Student: The target is ribosomal RNA large subunit methyltransferase H, from Eubacteriales, and the binder is a 71-residue miniprotein.

Target sequence: MNIICISPLKKLDSPYAEAVREYEKRLGRYCKIKLFSTKSAPPWSPAAEILTITSGLAGAPMLSSEEFAARLAQYGLNGQTRLHFILADGPAVSENCLSLSHAQLSQPLLTVLLYEQIYRAFRIIHRHSYHK

Starting binder sequence: SSLEEELRALAEEFVEKLIEERGSKDASAAELQQYAREFVEKYREKFSSMSPQQAFELALLLIILAFMPAD

In silico complex, binder last:
Amino acid sequence: MNIICISPLKKLDSPYAEAVREYEKRLGRYCKIKLFSTKSAPPWSPAAEILTITSGLAGAPMLSSEEFAARLAQYGLNGQTRLHFILADGPAVSENCLSLSHAQLSQPLLTVLLYEQIYRAFRIIHRHSYHK
Amino acid sequence: SSLEEELRALAEEFVEKLIEERGSKDASAAELQQYAREFVEKYREKFSSMSPQQAFELALLLIILAFMPAD
């Protein structure tokens, strides 16, 4: 699976950049993942699944870690090879939107939390993928 | 910084005790956020130079990193 995360920030500062890098290292065994700014992101692919990520937005669905893992697993079963996470810049709601927190979080922290949730999801998927 | 290094070490110790009490390293996003609030409360004087939101966000980052599962 090829995962692209798109942030409105041009760059993450320390200590957030270091945290994202550590998760990227650990995620390398499960997927290909990279963080882009909005301006540097590759063109949208019509074949990509797109999820908008927000925080502190009433009415945006929140998933448990098990539910989020199940959604990622379902993309793999459906043959989806490309997934784009868009870190929302403001209260705009897209058709396919998830909130990671009832509290509104800064963009750097929302980014780290997204990476943590993706990593936890793959750990859950591996636990469910038939213990040999 | 010296304060950041100290808070990181305290967060690791805090989380180690939580894992022992819970018997598990698994924590939901909601649980991580609650633990961050508890960490700020326990070490309030260490966060006194920060706004409440800055303290919460730093604490949440440190708690997330301390709970990171081993590979």
């Amino acid at each position: 699976m090829n995962i692209i995360c798109i942030s409105p920030l041009k760059k993450l500062d320390s200590p957030y950049a270091e945290a994202v890098r550590e998760y990227e290292k650990r995620l390398g065994r499960y997927c290909k993942i990279k963080l882009f700014s909005t301006k540097s992101a590759p063109p949208w692919s019509p074949a990509a699944e797109i999820l908008t990520i927000t925080s502190g937005l009433a009415g945006a669905p929140m998933l448990s870690s098990e539910e989020f893992a199940a959604r990622l697993a379902q993309y793999g079963l459906n043959g989806q090879t490309r997934l784009h996470f868009i870190l929302a810049d403001g209260p705009a709601v897209s058709e396919n939107c998830l909130s990671l927190s009832h509290a509104q979080l800064s963009q750097p922290l929302l980014t780290v939390l997204l990476y943590e949730q993706i990593y936890r999801a793959f750990r859950i998927i591996h636990r469910h993928s038939y213990h040999k | 910084s010296s304060l950041e290094e100290e808070l990181r070490a305290l967060a690791e110790e805090f989380v180690e005790k939580l894992i022992e009490e819970r018997g598990s390293k698994d924590a939901s996003a909601a649980e991580l956020q609650q633990y961050a609030r508890e960490f700020v409360e326990k070490y309030r004087e260490k966060f006194s130079s920060m706004s409440p939101q800055q303290a919460f966000e730093l604490a949440l980052l440190l708690i997330i990193l301390a709970f990171m599962p081993a590979d």

The structures and outcomes here are all computed, not measured: they are predictions of binding based on how a model scores the interface.

The first variant makes two changes to the binder, Glu57→Asp in helix 4 and Asp71→Glu at the C-terminal end. Each swaps one acidic residue for the other. How does it fare?

Tutor: It is expected to be a weaker binder than the starting design, which stays the working design. Glu57 hydrogen-bonds to both the side chain and the backbone of the target's Ser106, and rests against Ser106 and Leu109. Asp71 only comes near Arg26, Arg29, Tyr119 and Arg123. The model places neither new residue with confidence, so their contacts can't be read. Asp is shorter than Glu and may reach Ser106 less well, but the two changes aren't separated.

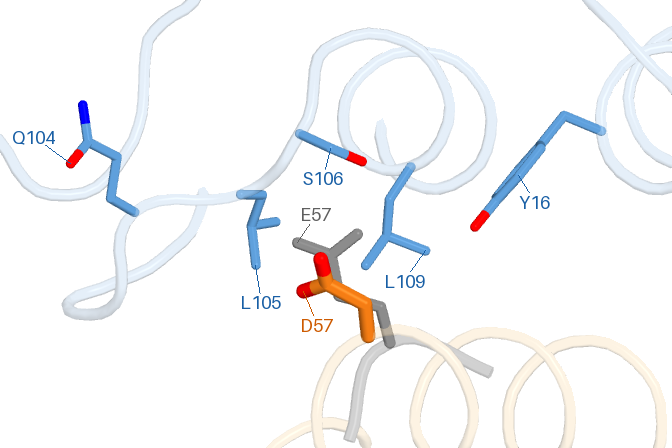
Glu57→Asp, with the old side chain in gray, the new one in orange and target residues Tyr16, Gln104, Leu105, Ser106 and Leu109 in blue. Throughout, dashed lines are the polar contacts of just the one model drawn; the description keeps to bonds found in a majority of the models.

Student: Next, a single change in helix 2: Gln33→Asn. The amide stays, on a shorter side chain.

Tutor: Predicted affinity is much higher, and this becomes the working design. Gln33 makes one hydrogen bond, to the target's Ser101. Asn33 keeps that bond, adds one to the backbone of Leu100 and packs against Ser101. The shorter amide probably suits this loop better. Nearby, the binder's Asp26 now packs on Arg120 and Ile124, and the backbone of Ala27 bonds to Gln117 instead of Arg120. Small losses, such as Leu61's contact with Pro15, don't outweigh this in the prediction.

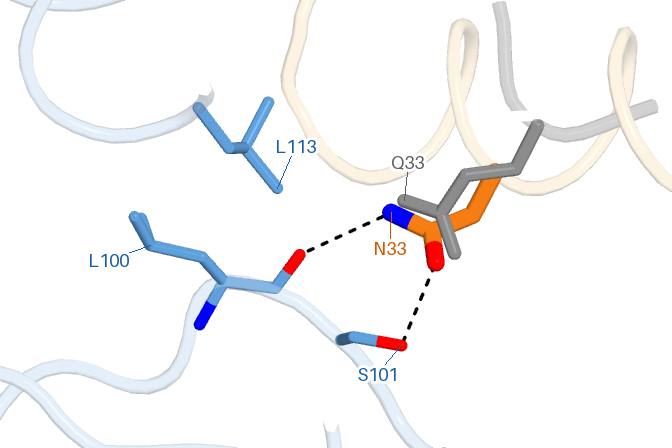
Gln33→Asn beside target residues Leu100, Ser101 and Leu113.

Student: From that design, a variant combines Arg44→Lys in helix 3 with Leu61→Phe in helix 4. One keeps its positive charge; the other trades an aliphatic side chain for an aromatic one.

Tutor: The pair is expected to reduce affinity sharply, so Asn33 alone is carried forward. Arg44 has no steady contact with the target, and neither does Lys44. Leu61 packs on the target's Tyr16, whereas Phe61 turns up against Leu109, Val112 and Leu113, with the binder in a different pose. The bulkier ring may not fit where Leu sits, though this variant can't prove which change is responsible.

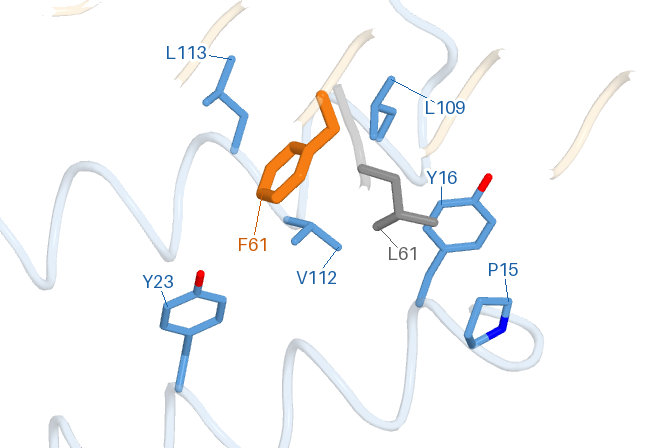
Leu61→Phe among target residues Pro15, Tyr16, Tyr23, Leu109, Val112 and Leu113.

Student: What about Asp26→Glu, in the loop before helix 2, together with Ala29→Met, in helix 2 itself? Both side chains get longer.

Tutor: This is predicted to be a far weaker binder, and the working design is unchanged. Asp26 forms salt bridges with the target's Arg120 and Arg127 and packs on Arg120 and Ile124; Glu26 keeps only the bridge to Arg127. Ala29 packs on Leu100 and Gln117 and bonds to Gln117 through its backbone, while Met29 touches Leu113 instead. The binder shifts, and Asn33 loses its bond to the backbone of Leu100. The added length may disturb a close fit, but the blame can't be divided.

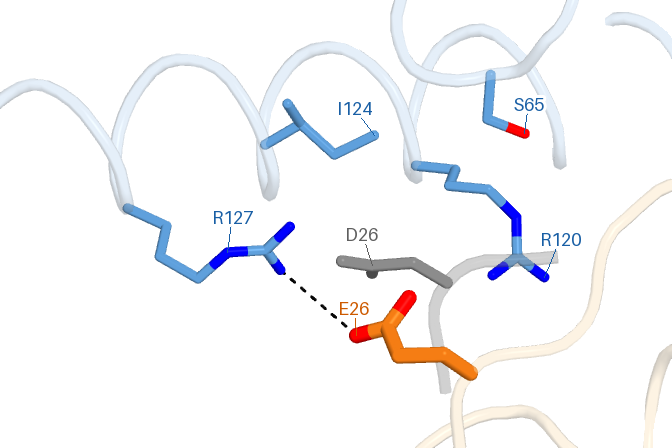
Asp26→Glu near target residues Ser65, Arg120, Ile124 and Arg127.

Student: Now Asp71→Tyr on its own, at the C-terminal end: an acid replaced by a large aromatic residue.

Tutor: Predicted affinity is lower, so Asp71 stays. Yet the new residue makes more contacts, not fewer. Asp71 is only loosely near the target's Arg26 and Tyr119, while Tyr71 packs on Tyr119 and Arg120 and hydrogen-bonds to Arg120. Elsewhere, Asp26 stops packing on Arg120, and the backbone bond to Arg26 passes from Pro69 to Met68. These contacts don't really explain the drop.

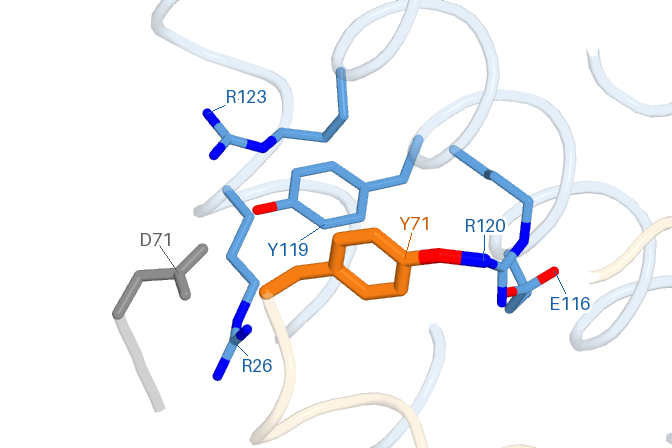
Asp71→Tyr, with the old binder laid onto the new pose, near target residues Arg26, Glu116, Tyr119, Arg120 and Arg123.

Student: The next variant pairs Ala27→Val, in the loop before helix 2, with Leu61→Phe in helix 4. Both side chains grow and stay nonpolar.

Tutor: It is expected to bind much more weakly, and neither change is kept. The backbone of Ala27 hydrogen-bonds to the target's Gln117; Val27 loses that bond and merely comes close to His102. Phe61 again leaves Tyr16 for Leu109, Val112 and Leu113, in a different pose. Added bulk at either position could be the cause, and the pair doesn't say which.

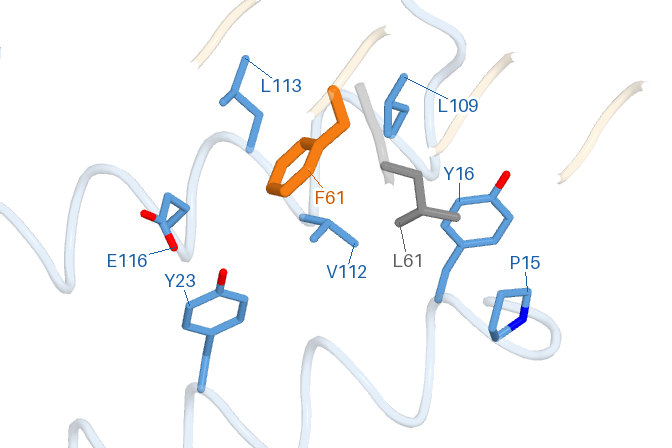
Leu61→Phe among target residues Pro15, Tyr16, Tyr23, Leu109, Val112, Leu113 and Glu116.

Student: Then Asn33→Glu in helix 2 is combined with Met68→Leu near the end of helix 4. The first brings in a negative charge; the second stays nonpolar.

Tutor: Together they are predicted to cut affinity heavily, so the working design keeps Asn33 and Met68. Asn33 holds the backbone of Leu100 and the side chain of Ser101, while Met68 packs on the target's Glu22, Tyr23 and Arg26. Neither replacement is placed confidently, so the contacts can't show what goes wrong. A longer, charged side chain may suit the Ser101 loop poorly, but that is only a suspicion.

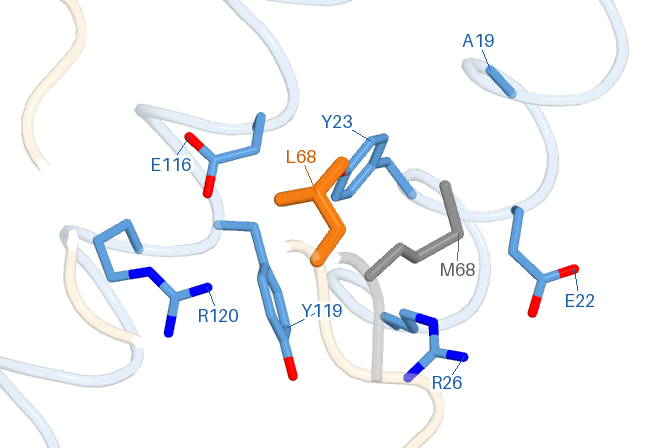
Met68→Leu, laid onto the earlier design's pose, near target residues Ala19, Glu22, Tyr23, Arg26, Glu116, Tyr119 and Arg120.

Student: Ile64→Ala comes alone, in the middle of helix 4. It trims a branched nonpolar side chain to a single methyl group.

Tutor: The result is a much weaker predicted binder, and Ile64 stays. Ile64 packs on the target's Tyr23, Leu113 and Glu116. With Ala64, that packing gives way to a backbone hydrogen bond to Tyr23, and Asp26 also stops packing on Arg120 and Ile124. Ala is probably too small to cover this largely nonpolar patch, and since nothing else is altered, the loss belongs to this change.

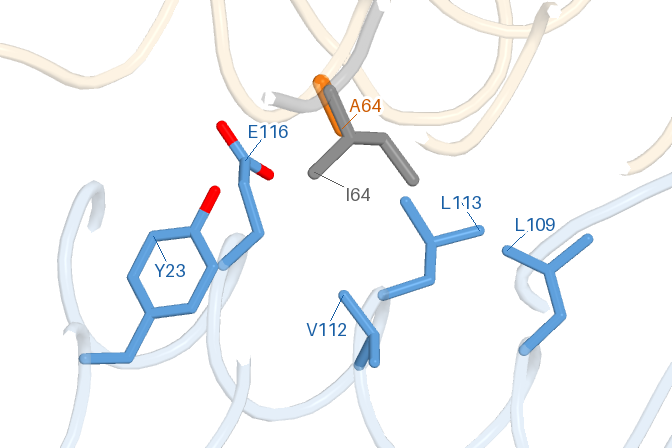
Ile64→Ala beside target residues Tyr23, Leu109, Val112, Leu113 and Glu116.

Student: Back to the loop before helix 2, with Ala27→Leu as the only change. It puts a larger nonpolar side chain there.

Tutor: Predicted affinity falls a long way, and Ala27 is retained. Its backbone bonds to the target's Gln117. Leu27 has no reliable placement, so the model offers no contacts to account for the drop. The extra bulk may be unwelcome here, which would also fit the variant with Val27.

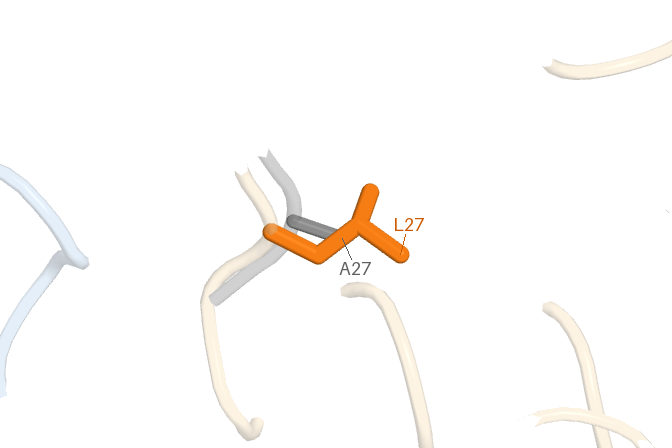
Ala27→Leu, laid onto the earlier design's pose, with no target residue close enough to be drawn.

Student: Two changes again: Ala30→Asn in helix 2 and Leu60→Gln in helix 4. Both replace a nonpolar residue with a polar amide.

Tutor: The variant is expected to be far weaker, and the working design stands. Ala30 is only marginally near the target's Met62, but Leu60 packs on Leu105 and Leu109. Neither new side chain is positioned with confidence. A polar Gln is likely a poor partner for two leucines, though Asn30 can't be ruled out as a contributor.

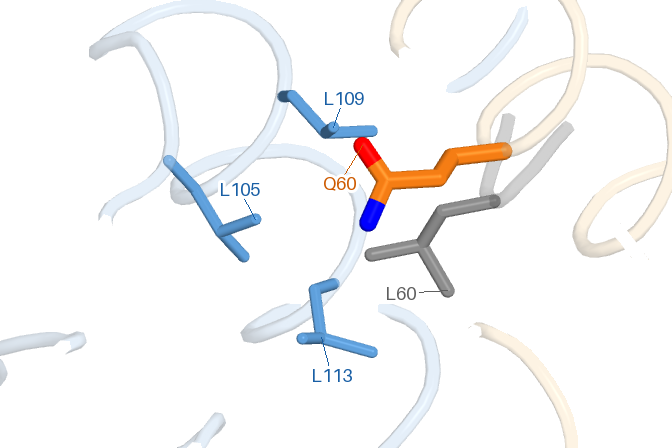
Leu60→Gln near target residues Leu105, Leu109 and Leu113.

Student: And Ser28→His, in the loop before helix 2, with Leu61→Phe in helix 4? Each brings in a larger ring.

Tutor: A large loss of affinity is predicted, so both original residues remain. Ser28 packs on the target's Ser64 and Leu61 on Tyr16. The model is unsure where either ring goes, so no replacement contacts can be read. Size may be the problem at one or both positions.

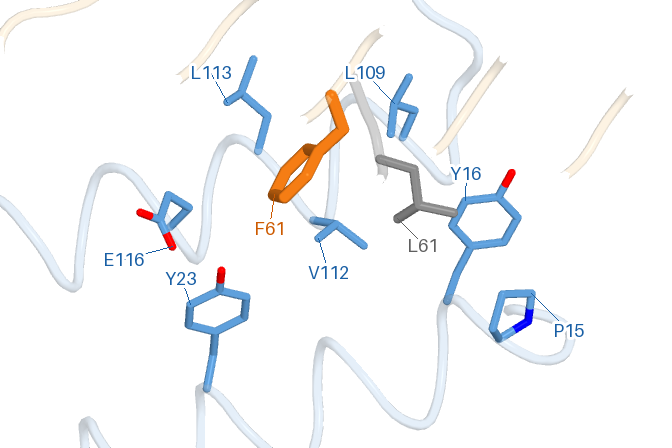
Leu61→Phe among target residues Pro15, Tyr16, Tyr23, Leu109, Val112, Leu113 and Glu116.

Student: The next variant changes two neighbors at the end of helix 4, Met68→Leu and Pro69→Lys. The first stays nonpolar; the second adds a positive charge.

Tutor: This pair is expected to enhance affinity, and it joins Asn33 in the working design. Leu68 keeps Met68's packing on the target's Glu22, Tyr23 and Arg26, and its backbone now bonds to Arg26, a role Pro69 had. Lys69 makes no steady contact. Beyond them, Asp71 now packs on Tyr119 and forms a salt bridge with Arg120. That new bridge may help, but the gain belongs to the pair, not to either residue.

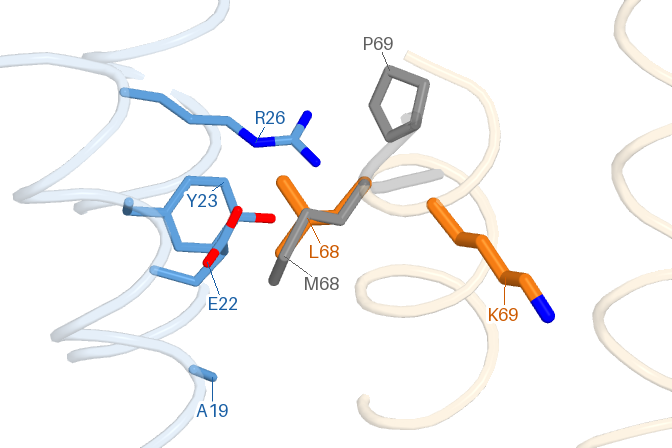
Met68→Leu and Pro69→Lys beside target residues Ala19, Glu22, Tyr23 and Arg26.

Student: On this newer design, Asn33→Leu is tried alone in helix 2. The amide gives way to a nonpolar side chain of similar size.

Tutor: It is predicted to bind more weakly, so Asn33 stays. Leu33 still packs on the target's Ser101 but gives up the hydrogen bonds to Ser101 and to the backbone of Leu100. Ser28's backbone bond to Ser65 and Phe56's packing on Ala103 disappear too. The likely reason is that a nonpolar side chain can't replace those hydrogen bonds.

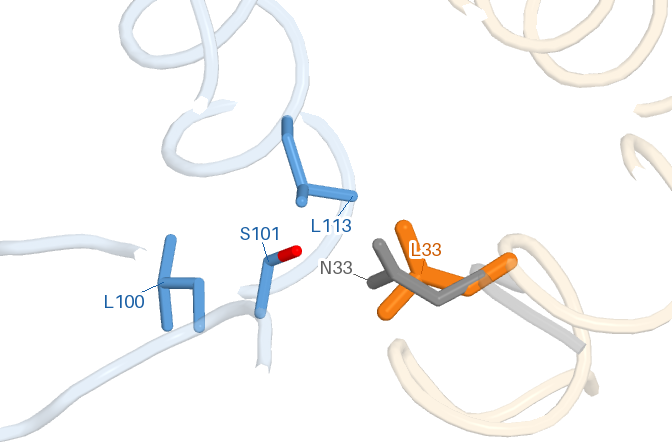
Asn33→Leu beside target residues Leu100, Ser101 and Leu113.

Student: Next come Asp26→Tyr, in the loop before helix 2, and Ile64→Val, in helix 4. One swaps an acid for an aromatic; the other removes a single carbon.

Tutor: Predicted affinity is lower, and neither change is adopted. Tyr26 packs on the target's Arg120, Ile124 and Arg127 but has no salt bridges. Ile64 packs on Tyr23, Val112, Leu113 and Glu116, and Val64 keeps only Glu116. Val's smaller size may leave that patch less well covered, as with Ala64, but Tyr26 could also contribute.

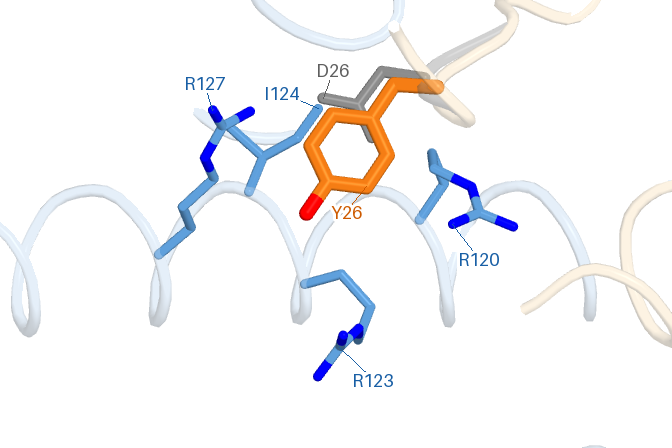
Asp26→Tyr near target residues Arg120, Arg123, Ile124 and Arg127.

Student: What does Ser2→Thr do, by itself, in helix 1? It adds one methyl group.

Tutor: Predicted affinity is essentially unchanged, and the working design keeps Ser2. Neither Ser2 nor Thr2 has a steady contact with the target, which fits so small an effect.

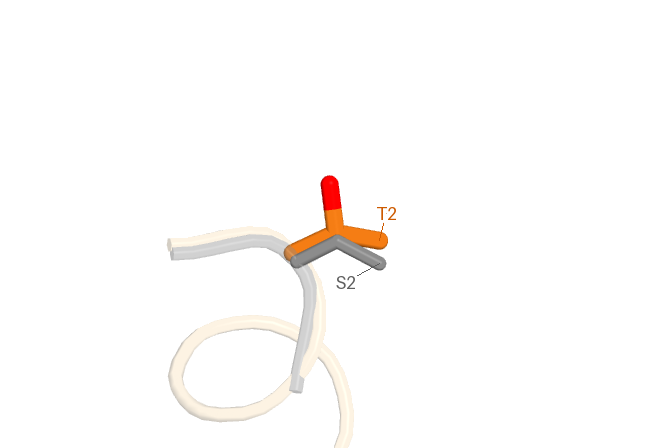
Ser2→Thr, with no target residue close enough to be drawn.

Student: And Ser2→Thr combined with Arg44→Lys in helix 3?

Tutor: Again there is no real difference in predicted affinity, and nothing is carried forward. All four side chains, old and new, lack steady contact with the target.

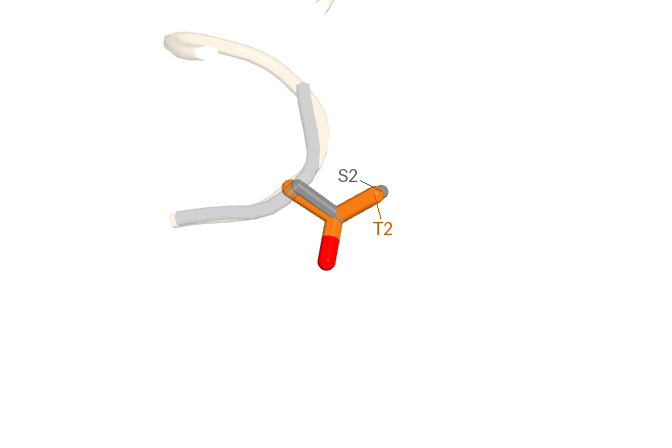
Ser2→Thr, in the variant that also has Arg44→Lys, with no target residue close enough to be drawn.

Student: Now Asp26→Asn alone, in the loop before helix 2. The size stays nearly the same, but the negative charge goes.

Tutor: The prediction barely moves, so Asp26 is kept. Asn26 loses the salt bridges to the target's Arg120 and Arg127 but still packs on Arg120 and Ile124. The charge therefore seems to add little here, perhaps because the packing remains.

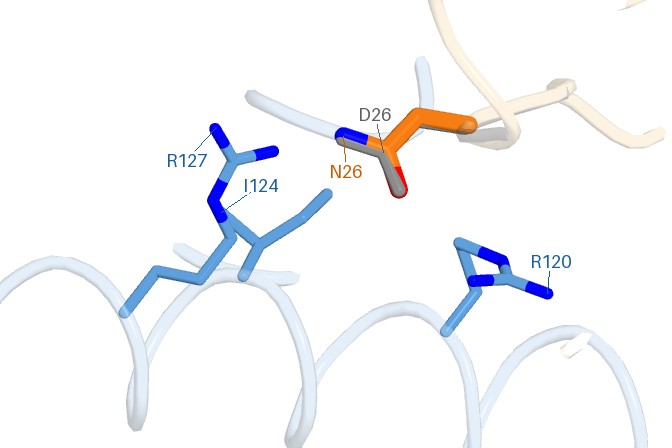
Asp26→Asn near target residues Arg120, Ile124 and Arg127.

Student: Which design comes out best overall?

Tutor: The one with Gln33→Asn, Met68→Leu and Pro69→Lys. It is predicted to bind far more strongly than the starting design.

Best design: SSLEEELRALAEEFVEKLIEERGSKDASAAELNQYAREFVEKYREKFSSMSPQQAFELALLLIILAFLKAD

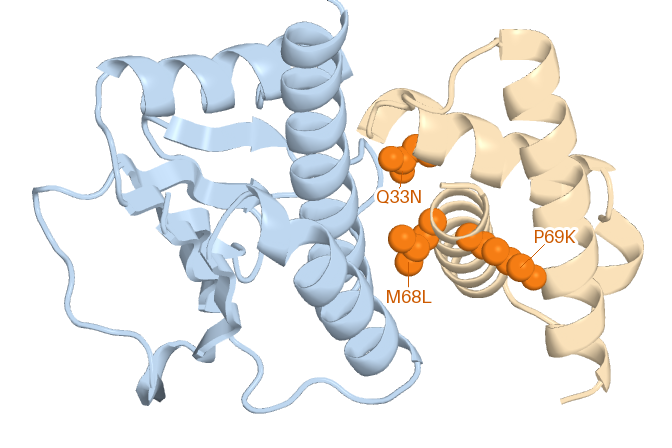
The whole complex, with the target in pale blue, the binder in pale orange and the side chains that differ from the start as orange spheres.

Student: So what does this target want from a binder?

Tutor: The predictions favor a nonpolar face on helix 4. Ile64 should stay large and branched: Ala alone costs a great deal, and Val fares worse in a pair. Leu60 suits Leu105 and Leu109, and Gln there is a doubtful choice. Leu61 sits on Tyr16; Phe there accompanies a large loss three times, always with a second change, so it is a strong suspect rather than a proven fault. Leu68 works beside Tyr23 and Arg26, though its benefit is shown only together with Lys69.

Near the target's Leu100 and Ser101, position 33 wants a short amide. Asn beats both Gln and Leu in single changes, and Glu also does badly, though in a pair. Glu57 is worth keeping for its bonds to Ser106, although Asp there was tested only in company.

In the loop before helix 2, Ala27 should stay small, since its backbone does the bonding and Leu alone is very costly. At position 26, Asp and Asn are predicted to do equally well, while Glu and Tyr appear only in weaker pairs. Asp71 is better than Tyr, and in the best design it bridges to Arg120.

Avoid adding bulk where the fit is close, and don't assume that more contacts mean stronger binding: Tyr71 gains contacts and still loses predicted affinity. Positions 2 and 44 lie away from the target, and the conservative changes tried there have little predicted effect.